A lone tryptophan sits among the glutamates of this site on a DUF504 domain-containing protein from Flavobacteriia, where strands, loops and helices meet.

The target sequence is: MSEISKVVKTQSVHDSVYDRAELVEKELIPAMKFPVEEVLLTEEERKQRARKIHRATSLGNLEKHKVHIVFEDNNGLKKTSTTIWAQTEKKIVLKGGNSIPVHRIWEVVI

The starting binder, an antibody Fv, is: VH: EVTLKESGPALVKPTQTLTLTCTFSGFDFGRYPDAIGWIRQPPGKALEWLANIRAIGSESYNPSLKNRLTISKDTSKNQVVLTMTNMDPVDTATYYCARVTSKGFVVWGQGTMVTVSS VL: DIQMTQSPSSLSASVGDRVTITCLASEDISSELAWYQQKPGKAPKLLIYAADNLESGVPSRFSGSGSGTDYTLTISSLQPEDFATYYCQQSFRYPFTFGGGTKVEIK

The two are predicted to dock like this:
């Protein structure tokens, strides 16, 4: 397998999902509806998401670092660029107070 | 009611490319974080996962099959297609498609037997 | 890749017996384990997900247990319709992998 084929075949979920997501302003999130189904099919992915959220929250609180959050509402795949302020048991809280349910987050790109 | 059905050739010659189609109904593939997956089972042997495709188009493949697999979707036809190149007699198996969720392979098609022989 | 080792590979039991099938993962899979039943000539059917959750419509004589690397499927009182091969499968990470199967025969 060539390196180009290997990169395409093993292209990270971040690249594939991130590129397909519609960029939206975080202020649109309160109008969105989120299904109950978890978007990640494996526990490894869910654990990595949790670690990324934890790191992004720390960077946001210490350095006001913006991240890209790729998530899915009932209308499709979206992304937003903002700071994560906090995480509760089931959601993340963004700069400005809006929230996204964790189970609808595909990835967090730091 | 969710249903899935596999279709494709029953007989393939060595080196040929196998194309299988999974036709499904009873769920909105584009609105849920579901996947359609392919699993095969050689006669009298264990199950082997081949590939998943997500409604958003993200694909996952069994690395043991060395780029022989391509999975694609046509949401307008409620179909998922698996292509497997360079078929060999060891690839003789029943091929299943299934709805995949975080619970696992929750609904299976009836399967289609593919024999690879000259 | 995570290897799943099932034991026994086959067993024979009488109607009413308690049957236990084990599945060992090569590493901690955090209870991300499903059990399937497959009758001859049929597709597999999901019985148990996330190690110990019974799928809708599955008889209560089936139960799952375990954590870490060690998992068990139990049939508390074997019935004639339970003649089948049983498979475990991990969903902790890709690639998804199955155990080798346990064939249950009714005496």
């Amino acid at each position: 397998m060539s390196e180009i084929s290997k990169v395409v075949k093993t292209q990270s979920v971040h690249d594939s999902v991130y590129d397909r997501a519609e960029l939206v302003e975080k202020e649109l999130i309160p109008a969105m509806k989120f299904p109950v189904e978890e978007v990640l099919l494996t526990e490894e992915e869910r654990k990595q998401r949790a670690r990324k959220i934890h790191r992004a929250t720390s960077l946001g609180n210490l350095e006001k670092h913006k991240v890209h959050i790729v998530f899915e509402d009932n209308n499709g795949l979206k992304k937003t660029s903002t700071t994560i302020w906090a995480q509760t048991e089931k959601k993340i809280v963004l700069k400005g107070g809006n929230s996204i349910p964790v189970h609808r987050i595909w990835e967090v790109v730091i | 009611e969710v249903t899935l059905k596999e279709s494709g050739p029953a007989l393939v010659k060595p080196t040929q490319t196998l194309t299988l189609t999974c036709t499904f109904s009873g769920f909105d593939f584009g609105r849920y974080p579901d996947a359609i997956g392919w699993i095969r089972q050689p006669p009298g042997k264990a199950l082997e996962w081949l590939a998943n495709i997500r409604a958003i188009g993200s694909e996952s493949y069994n690395p043991s099959l060395k780029n022989r697999l391509t999975i694609s979707k046509d949401t307008s036809k409620n179909q998922v297609v698996l292509t497997m190149t360079n078929m060999d007699p060891v690839d003789t198996a029943t091929y299943y498609c299934a709805r995949v969720t975080s619970k696992g392979f929750v609904v299976w098609g009836q399967g289609t037997m593919v024999t690879v022989s000259s | 890749d995570i290897q799943m080792t099932q034991s026994p590979s086959s067993l024979s039991a009488s109607v009413g017996d308690r049957v236990t099938i084990t599945c060992l993962a090569s590493e901690d899979i955090s209870s991300e384990l499903a059990w399937y039943q497959q009758k001859p000539g049929k597709a597999p059917k999901l019985l148990i997900y996330a190690a110990d959750n019974l799928e809708s419509g599955v008889p209560s004589r089936f139960s799952g247990s375990g954590s870490g690397t060690d998992y068990t499927l139990t049939i508390s009182s074997l019935q004639p319709e339970d003649f089948a091969t049983y498979y475990c499968q991990q969903s902790f990470r890709y690639p998804f992998t199955f155990g080798g199967g346990t064939k249950v025969e009714i005496k």

Numbering runs sequentially along each chain. Binder residues are marked VH or VL, and unmarked residues belong to the target. All structures and binding outcomes here are computed predictions, not measurements. Each round alters the parent sequence, the best design so far.

## Round 1

Is a variant with VH G to K at position 30, VH P to S at position 33 and VL F to E at position 92 predicted to bind better?

Yes, far better, and it becomes the parent sequence. VL E92 keeps the phenylalanine's backbone hydrogen bonds to E43 and E44 and adds a salt bridge to K47 on the same helix. VH S33 retains V39 but loses E37, while VH K30, like the glycine, makes no lasting contact. The salt bridge plausibly helps, though no substitution is isolated.

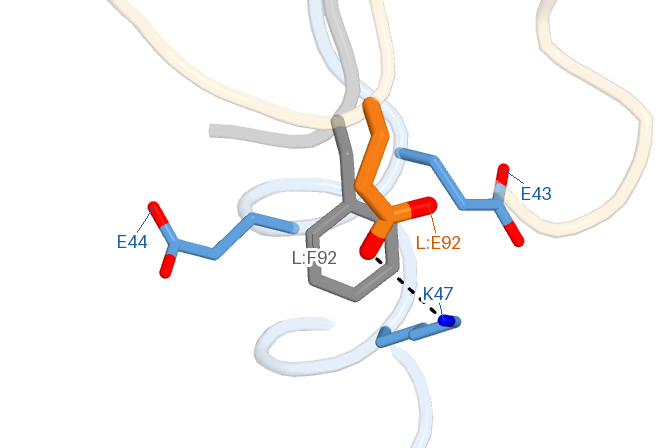
VL F to E at position 92 beside E43, E44 and K47, with the old side chain gray, the new one orange and target residues blue. In every panel, a dashed line is a polar contact in that particular model; a bond that most other predictions lack is treated as absent in the text.

## Round 2

Do VH S to T at position 102, VL R to K at position 93 and VL Y to H at position 94 improve modelled affinity?

No, predicted affinity drops. VH T102 keeps E38 and adds L41, while VL K93 and VL H94 still rest against E44 and T42, respectively. With every partner retained, the contacts leave the decline unexplained.

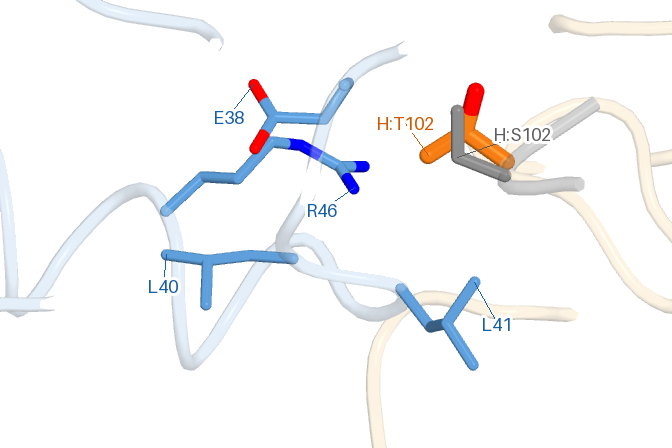
VH S to T at position 102, near E38 and L41.

## Round 3

Which is predicted to bind more tightly, the parent sequence or a variant with VH I to Q at position 56, VH T to I at position 101 and VL Y to N at position 94?

The parent sequence, by a wide computed margin. There, VH I56 lies against V17 and L77, VH T101 grazes L41 and VL Y94 meets T42. The variant cannot be placed reliably, so its contacts are unknown, but polar glutamine may suit the hydrophobic V17 and L77 poorly.

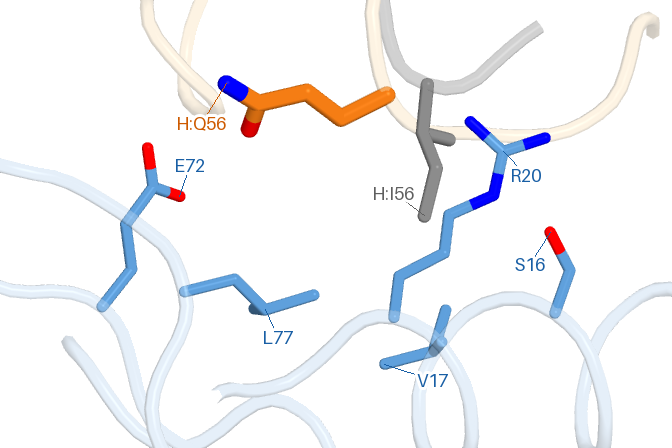
VH I to Q at position 56, laid onto the parent pose near V17, R20 and L77.

## Round 4

What would you expect from VL S to F at position 91 with VL E to F at position 92?

Expect much weaker binding. VL F91 loses the serine's backbone hydrogen bond to E43 and only brushes L41, T42 and E43. VL F92 touches K47 but cannot pair with its charge. VH R54 also trades its V39 hydrogen bond and W106 contact for a salt bridge to E45, suggesting that the added bulk disturbs the wider interface.

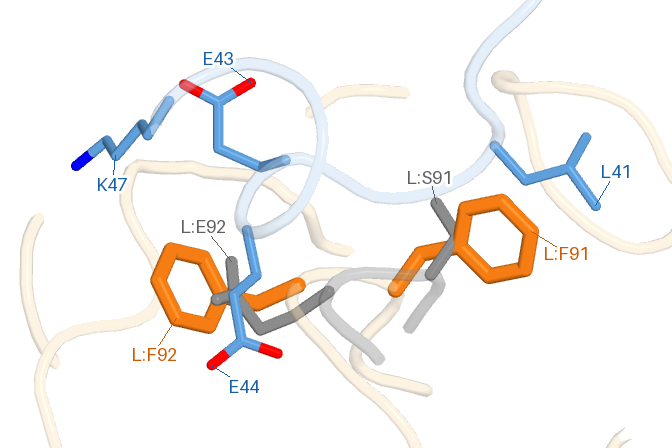
VL S to F at position 91 and E to F at position 92, with L41, E43 and K47.

## Round 5

Is VL S to Y at position 91 an improvement or a regression?

A large predicted regression. Like phenylalanine, tyrosine loses the backbone hydrogen bond to E43 and merely skims L41, T42 and E43. This substitution stands alone, and it suggests that a small side chain lets the two backbones approach each other.

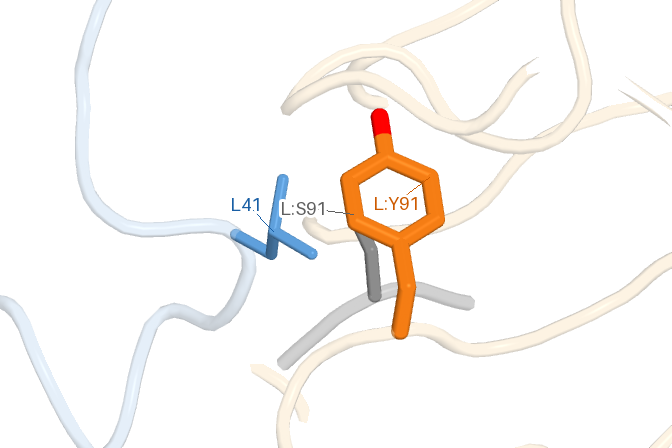
VL S to Y at position 91, beside L41.

## Round 6

Is VH T to L at position 101 with VL R to H at position 93 expected to weaken binding?

Yes, the pair is predicted to bind worse. VH L101 meets E37 where threonine grazed L41, and VL H93 stays against E44. Elsewhere, VH S33 gains W106 and VH V100 settles against L41. Mostly neutral histidine may suit acidic E44 less than arginine does, but the contacts give no clear cause.

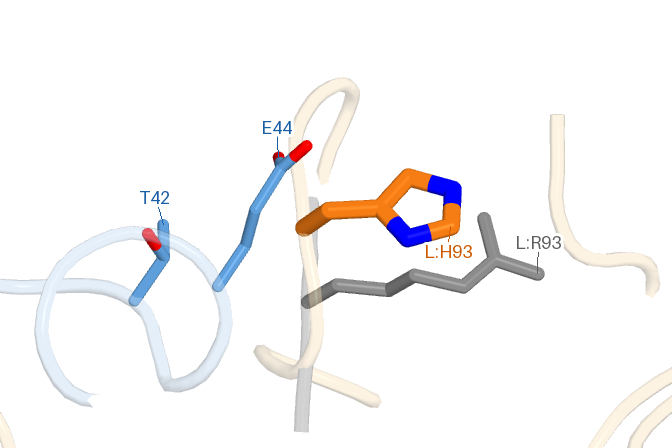
VL R to H at position 93, with T42 and E44.

## Round 7

Is a variant with VH T to M at position 101 and VL E to R at position 32 predicted to be the better binder?

No, it is predicted worse. VL E32 pairs with R46 while sitting near the like charge of E43. Arginine reverses this, pairing with E43 and facing R46, so a repulsion probably remains. VH M101 reaches E37 and VH V100 gains L41, much as in the previous round.

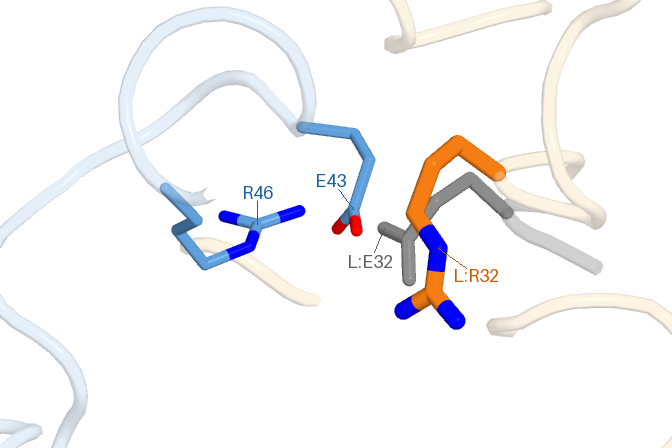
VL E to R at position 32, with E43 and R46.

## Round 8

Does computed affinity improve with VH Y to F at position 32, VH R to T at position 54 and VH V to Y at position 100?

No, predicted affinity falls sharply, and no dependable binding arrangement emerges. In the parent sequence, VH Y32 only grazes E72, as VH V100 does L41. VH R54, however, hydrogen bonds to the V39 backbone and lies against L41 and W106. Threonine probably lacks that reach, though the other substitutions may contribute.

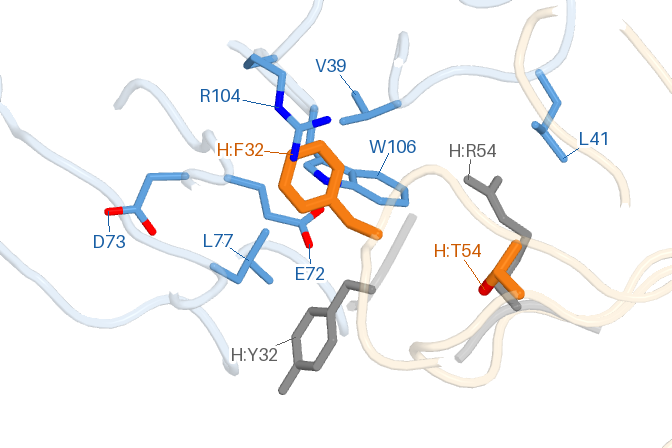
VH Y to F at position 32 and R to T at position 54, laid onto the parent pose near V39, L41, E72 and W106.

## Round 9

Compare the parent sequence with a variant carrying VH R to S at position 31 and VL R to Y at position 93: which is predicted to bind more tightly?

The prediction favors the parent sequence, by far. Its VH R31 scarcely reaches P35, and its VL R93 rests on E44. Removing two positive charges near an acidic surface could hurt, but the variant's placement is too uncertain to tell.

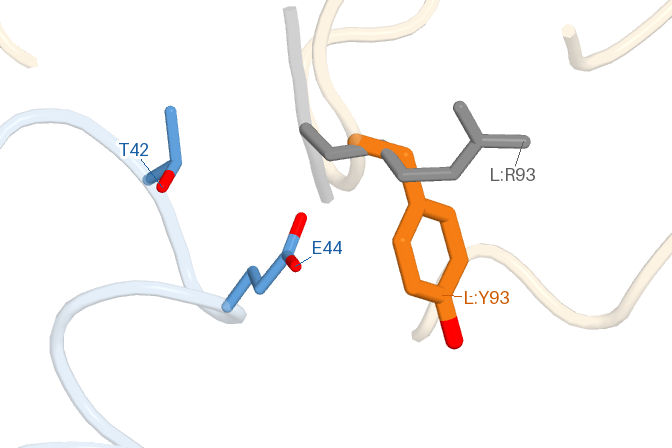
VL R to Y at position 93, with T42 and E44.

## Round 10

What would you expect from VH S to L at position 102?

Expect much weaker binding. Both side chains sit against E38, so the contacts alone do not explain it. One inference is that a bulky hydrophobic group fits poorly beside this charged loop residue, whereas a small polar one is easily accommodated.

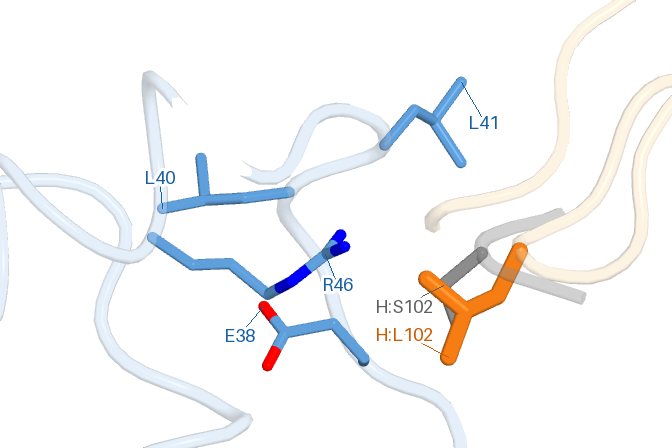
VH S to L at position 102, with E38, L40, L41 and R46.

## Round 11

For predicted binding, is VH Y to N at position 32 an improvement or a regression?

Neither: it is predicted to perform on par, and the parent sequence stays. Where tyrosine only grazes E72, asparagine sits against it and hydrogen bonds through both backbone and side chain. The new bonds may simply repay the cost of stripping water from these polar groups.

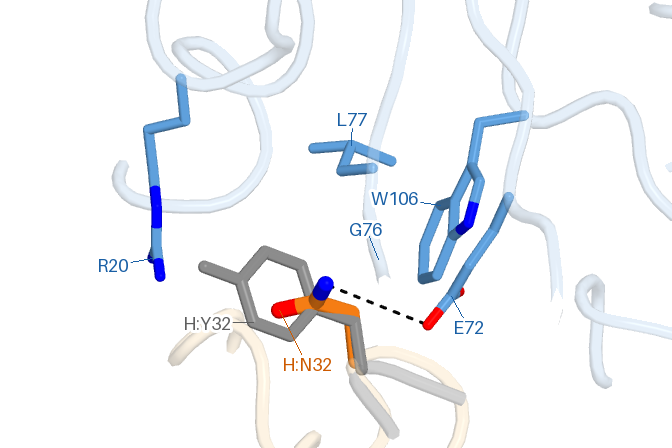
VH Y to N at position 32, with R20, E72 and L77.

## Round 12

Is a variant with VH A to L at position 35, VH V to F at position 100 and VL F to T at position 96 expected to bind worse?

Yes, far worse in the prediction. VH F100 presses on L41 more than valine does, but VH L35 loses alanine's faint touch there and VL T96 lets go of T42. The binder shifts, bringing VH K30 to N75 and VH R31 to E72 and N74, while VH R54 loses V39, L41 and W106. Crowding near L41 may drive the movement.

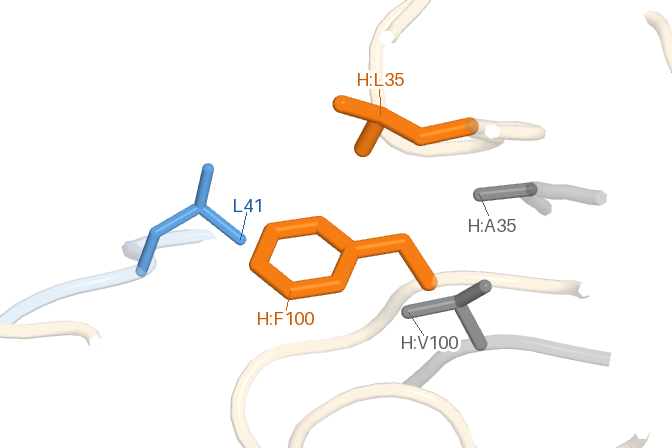
VH V to F at position 100 and A to L at position 35, with L41.

## Round 13

Is better binding predicted with VH S to E at position 58, VL E to Y at position 32 and VL E to R at position 92?

No, the prediction is far worse. VH E58 gains contact with V13 but approaches negative E45. VL Y32 exchanges the R46 salt bridge for a hydrogen bond to E43. VL R92 puts a positive charge by K47 in place of a salt bridge, and VL S30 loses its hydrogen bond to that lysine. The new like-charge pairs are plausible culprits.

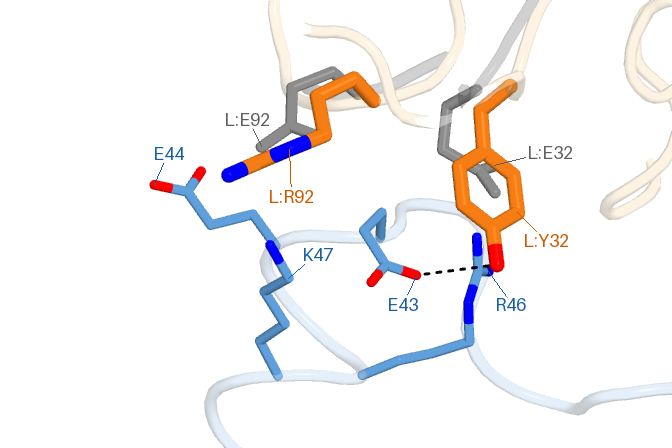
VL E to R at position 92 and E to Y at position 32, with E43, R46 and K47.

## Round 14

Do VH S to P at position 33, VH S to N at position 58 and VL E to F at position 92 improve predicted affinity?

No, modelled affinity drops. VH P33 regains E37, and VH N58 just reaches D15, where serine has no steady partner. VL F92 keeps the backbone bonds but forfeits the K47 salt bridge. Undoing two substitutions from round 1 supports their value without separating them.

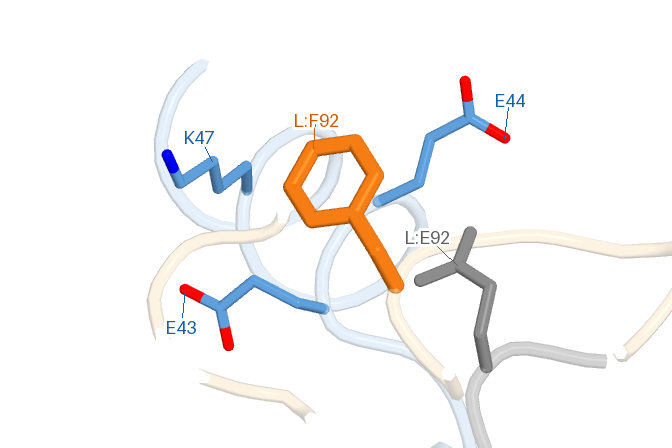
VL E to F at position 92, with E43, E44 and K47.

## Round 15

Which is expected to bind more tightly, the parent sequence or a variant with VH Y to M at position 32, VL S to D at position 30 and VL R to Q at position 93?

The prediction strongly favors the parent sequence. VH M32 gains packing and a backbone hydrogen bond with E72. VL D30 turns a hydrogen bond with K47 into a salt bridge but lies near E43, and VL Q93 meets E44 without arginine's charge. A more negative VL may suit these glutamates poorly.

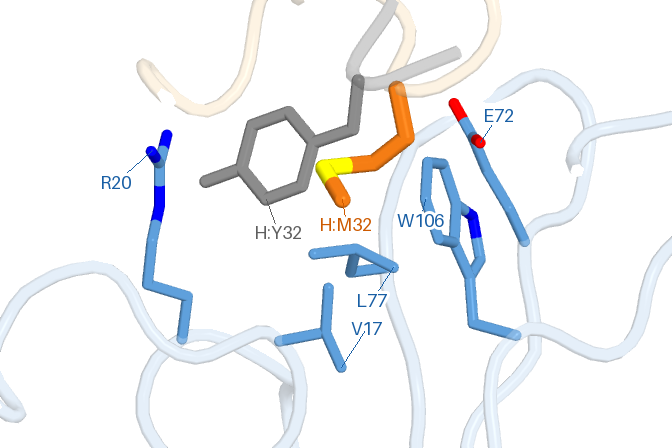
VH Y to M at position 32, with R20, E72 and L77.

## Round 16

What would you expect from VH R to L at position 31?

Expect stronger binding, and this variant becomes the parent sequence. Arginine only brushes P35, whereas leucine nestles against E72 and N74, and VH S33 gains W106. Even polar residues offer carbon surfaces for packing, and leucine's shape seems to match them here.

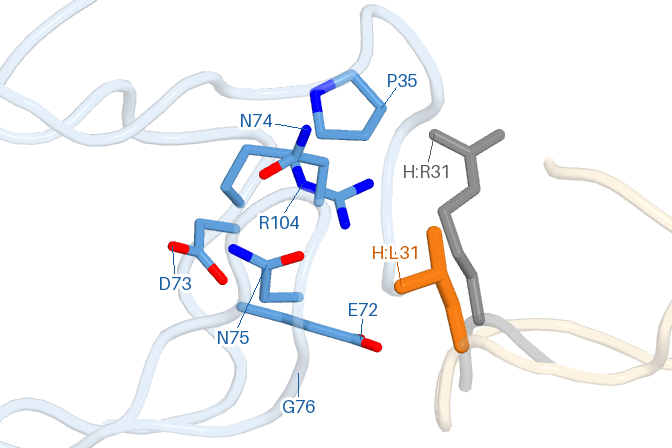
VH R to L at position 31, with P35, E72 and N74.

## Round 17

Is VH F to L at position 29 with VH L to I at position 31 an improvement or a regression?

A predicted regression. VH I31 loses N74 and only skims E72. The binder shifts, separating VH Y32 from its packing against R20 and breaking a hydrogen bond from VH S33 to E72. Isoleucine's earlier branching may fit less well, or VH L29, which like the phenylalanine has no steady target contact, may reshape the loop.

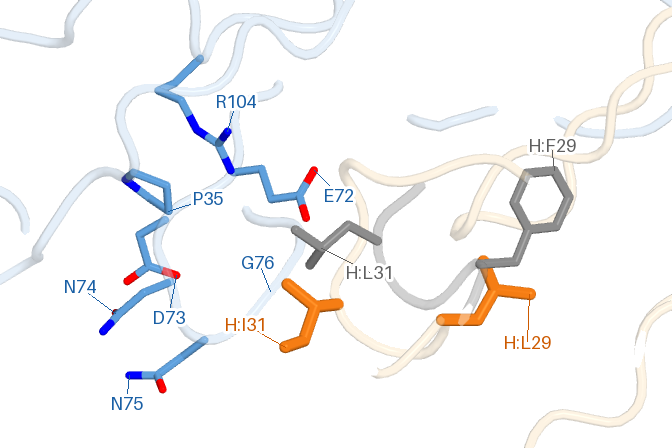
VH L to I at position 31 and F to L at position 29, with E72 and N74.

## Round 18

Is VH Y to G at position 32 with VL E to A at position 32 expected to weaken binding?

No, binding is predicted to improve, and both are kept. In the current parent sequence, VH Y32 hydrogen bonds to R20 and lies against R20 and L77. Glycine gives these up but keeps the backbone bond to E72. VH I56 moves from V17 to L77, and VH S33 loses W106. VL A32 stays against E43, shedding both the repulsion there and the R46 salt bridge. Charge relief or a freer loop may outweigh the lost contacts, but the effects are not separated.

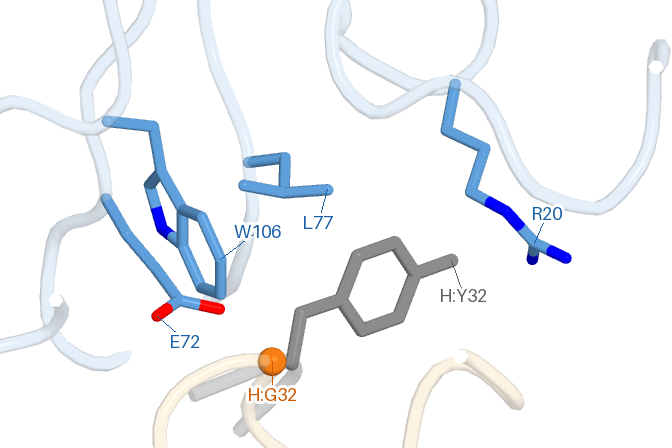
VH Y to G at position 32, with R20, E72, L77 and W106.

## What the target favors

The best design comes from round 18 and is predicted to bind far better than the start, with a confidently modelled interface. It carries VH K30, VH L31, VH G32, VH S33, VL A32 and VL E92.

Its sequence is: VH: EVTLKESGPALVKPTQTLTLTCTFSGFDFKLGSDAIGWIRQPPGKALEWLANIRAIGSESYNPSLKNRLTISKDTSKNQVVLTMTNMDPVDTATYYCARVTSKGFVVWGQGTMVTVSS VL: DIQMTQSPSSLSASVGDRVTITCLASEDISSALAWYQQKPGKAPKLLIYAADNLESGVPSRFSGSGSGTDYTLTISSLQPEDFATYYCQQSERYPFTFGGGTKVEIK

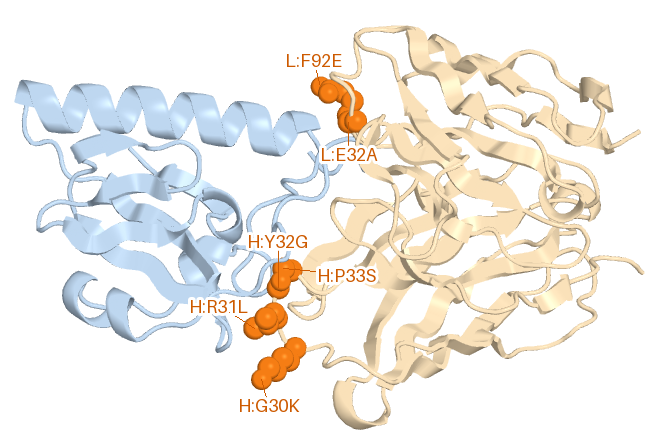
The final complex, with the target pale blue, the binder pale orange and side chains that differ from the start as orange spheres.

Along the target's T42 to K47 stretch, the predictions favor close backbone pairing through small VL S91 and through VL E92, whose acid also meets K47. Aromatic VL Y94 and VL F96 cover T42, VL R93 lies against E44, VL S30 bonds to K47, and small, neutral VL A32 sits by E43. Apart from VL S91, these preferences rest on combined substitutions.

On the VH side, they favor leucine at position 31 against E72 and N74, followed by small residues that hydrogen bond to E72, with VH S33 also reaching R104. Long VH R54 spans V39, L41 and W106, hydrophobic VH I56 meets L77, and small, polar VH S102 sits by E38.

The predictions argue most directly against an aromatic ring at VL position 91 and leucine at VH position 102. More tentatively, they disfavor added bulk around L41, a shorter side chain at VH position 54, and like charges beside the helix running from E43 to K47.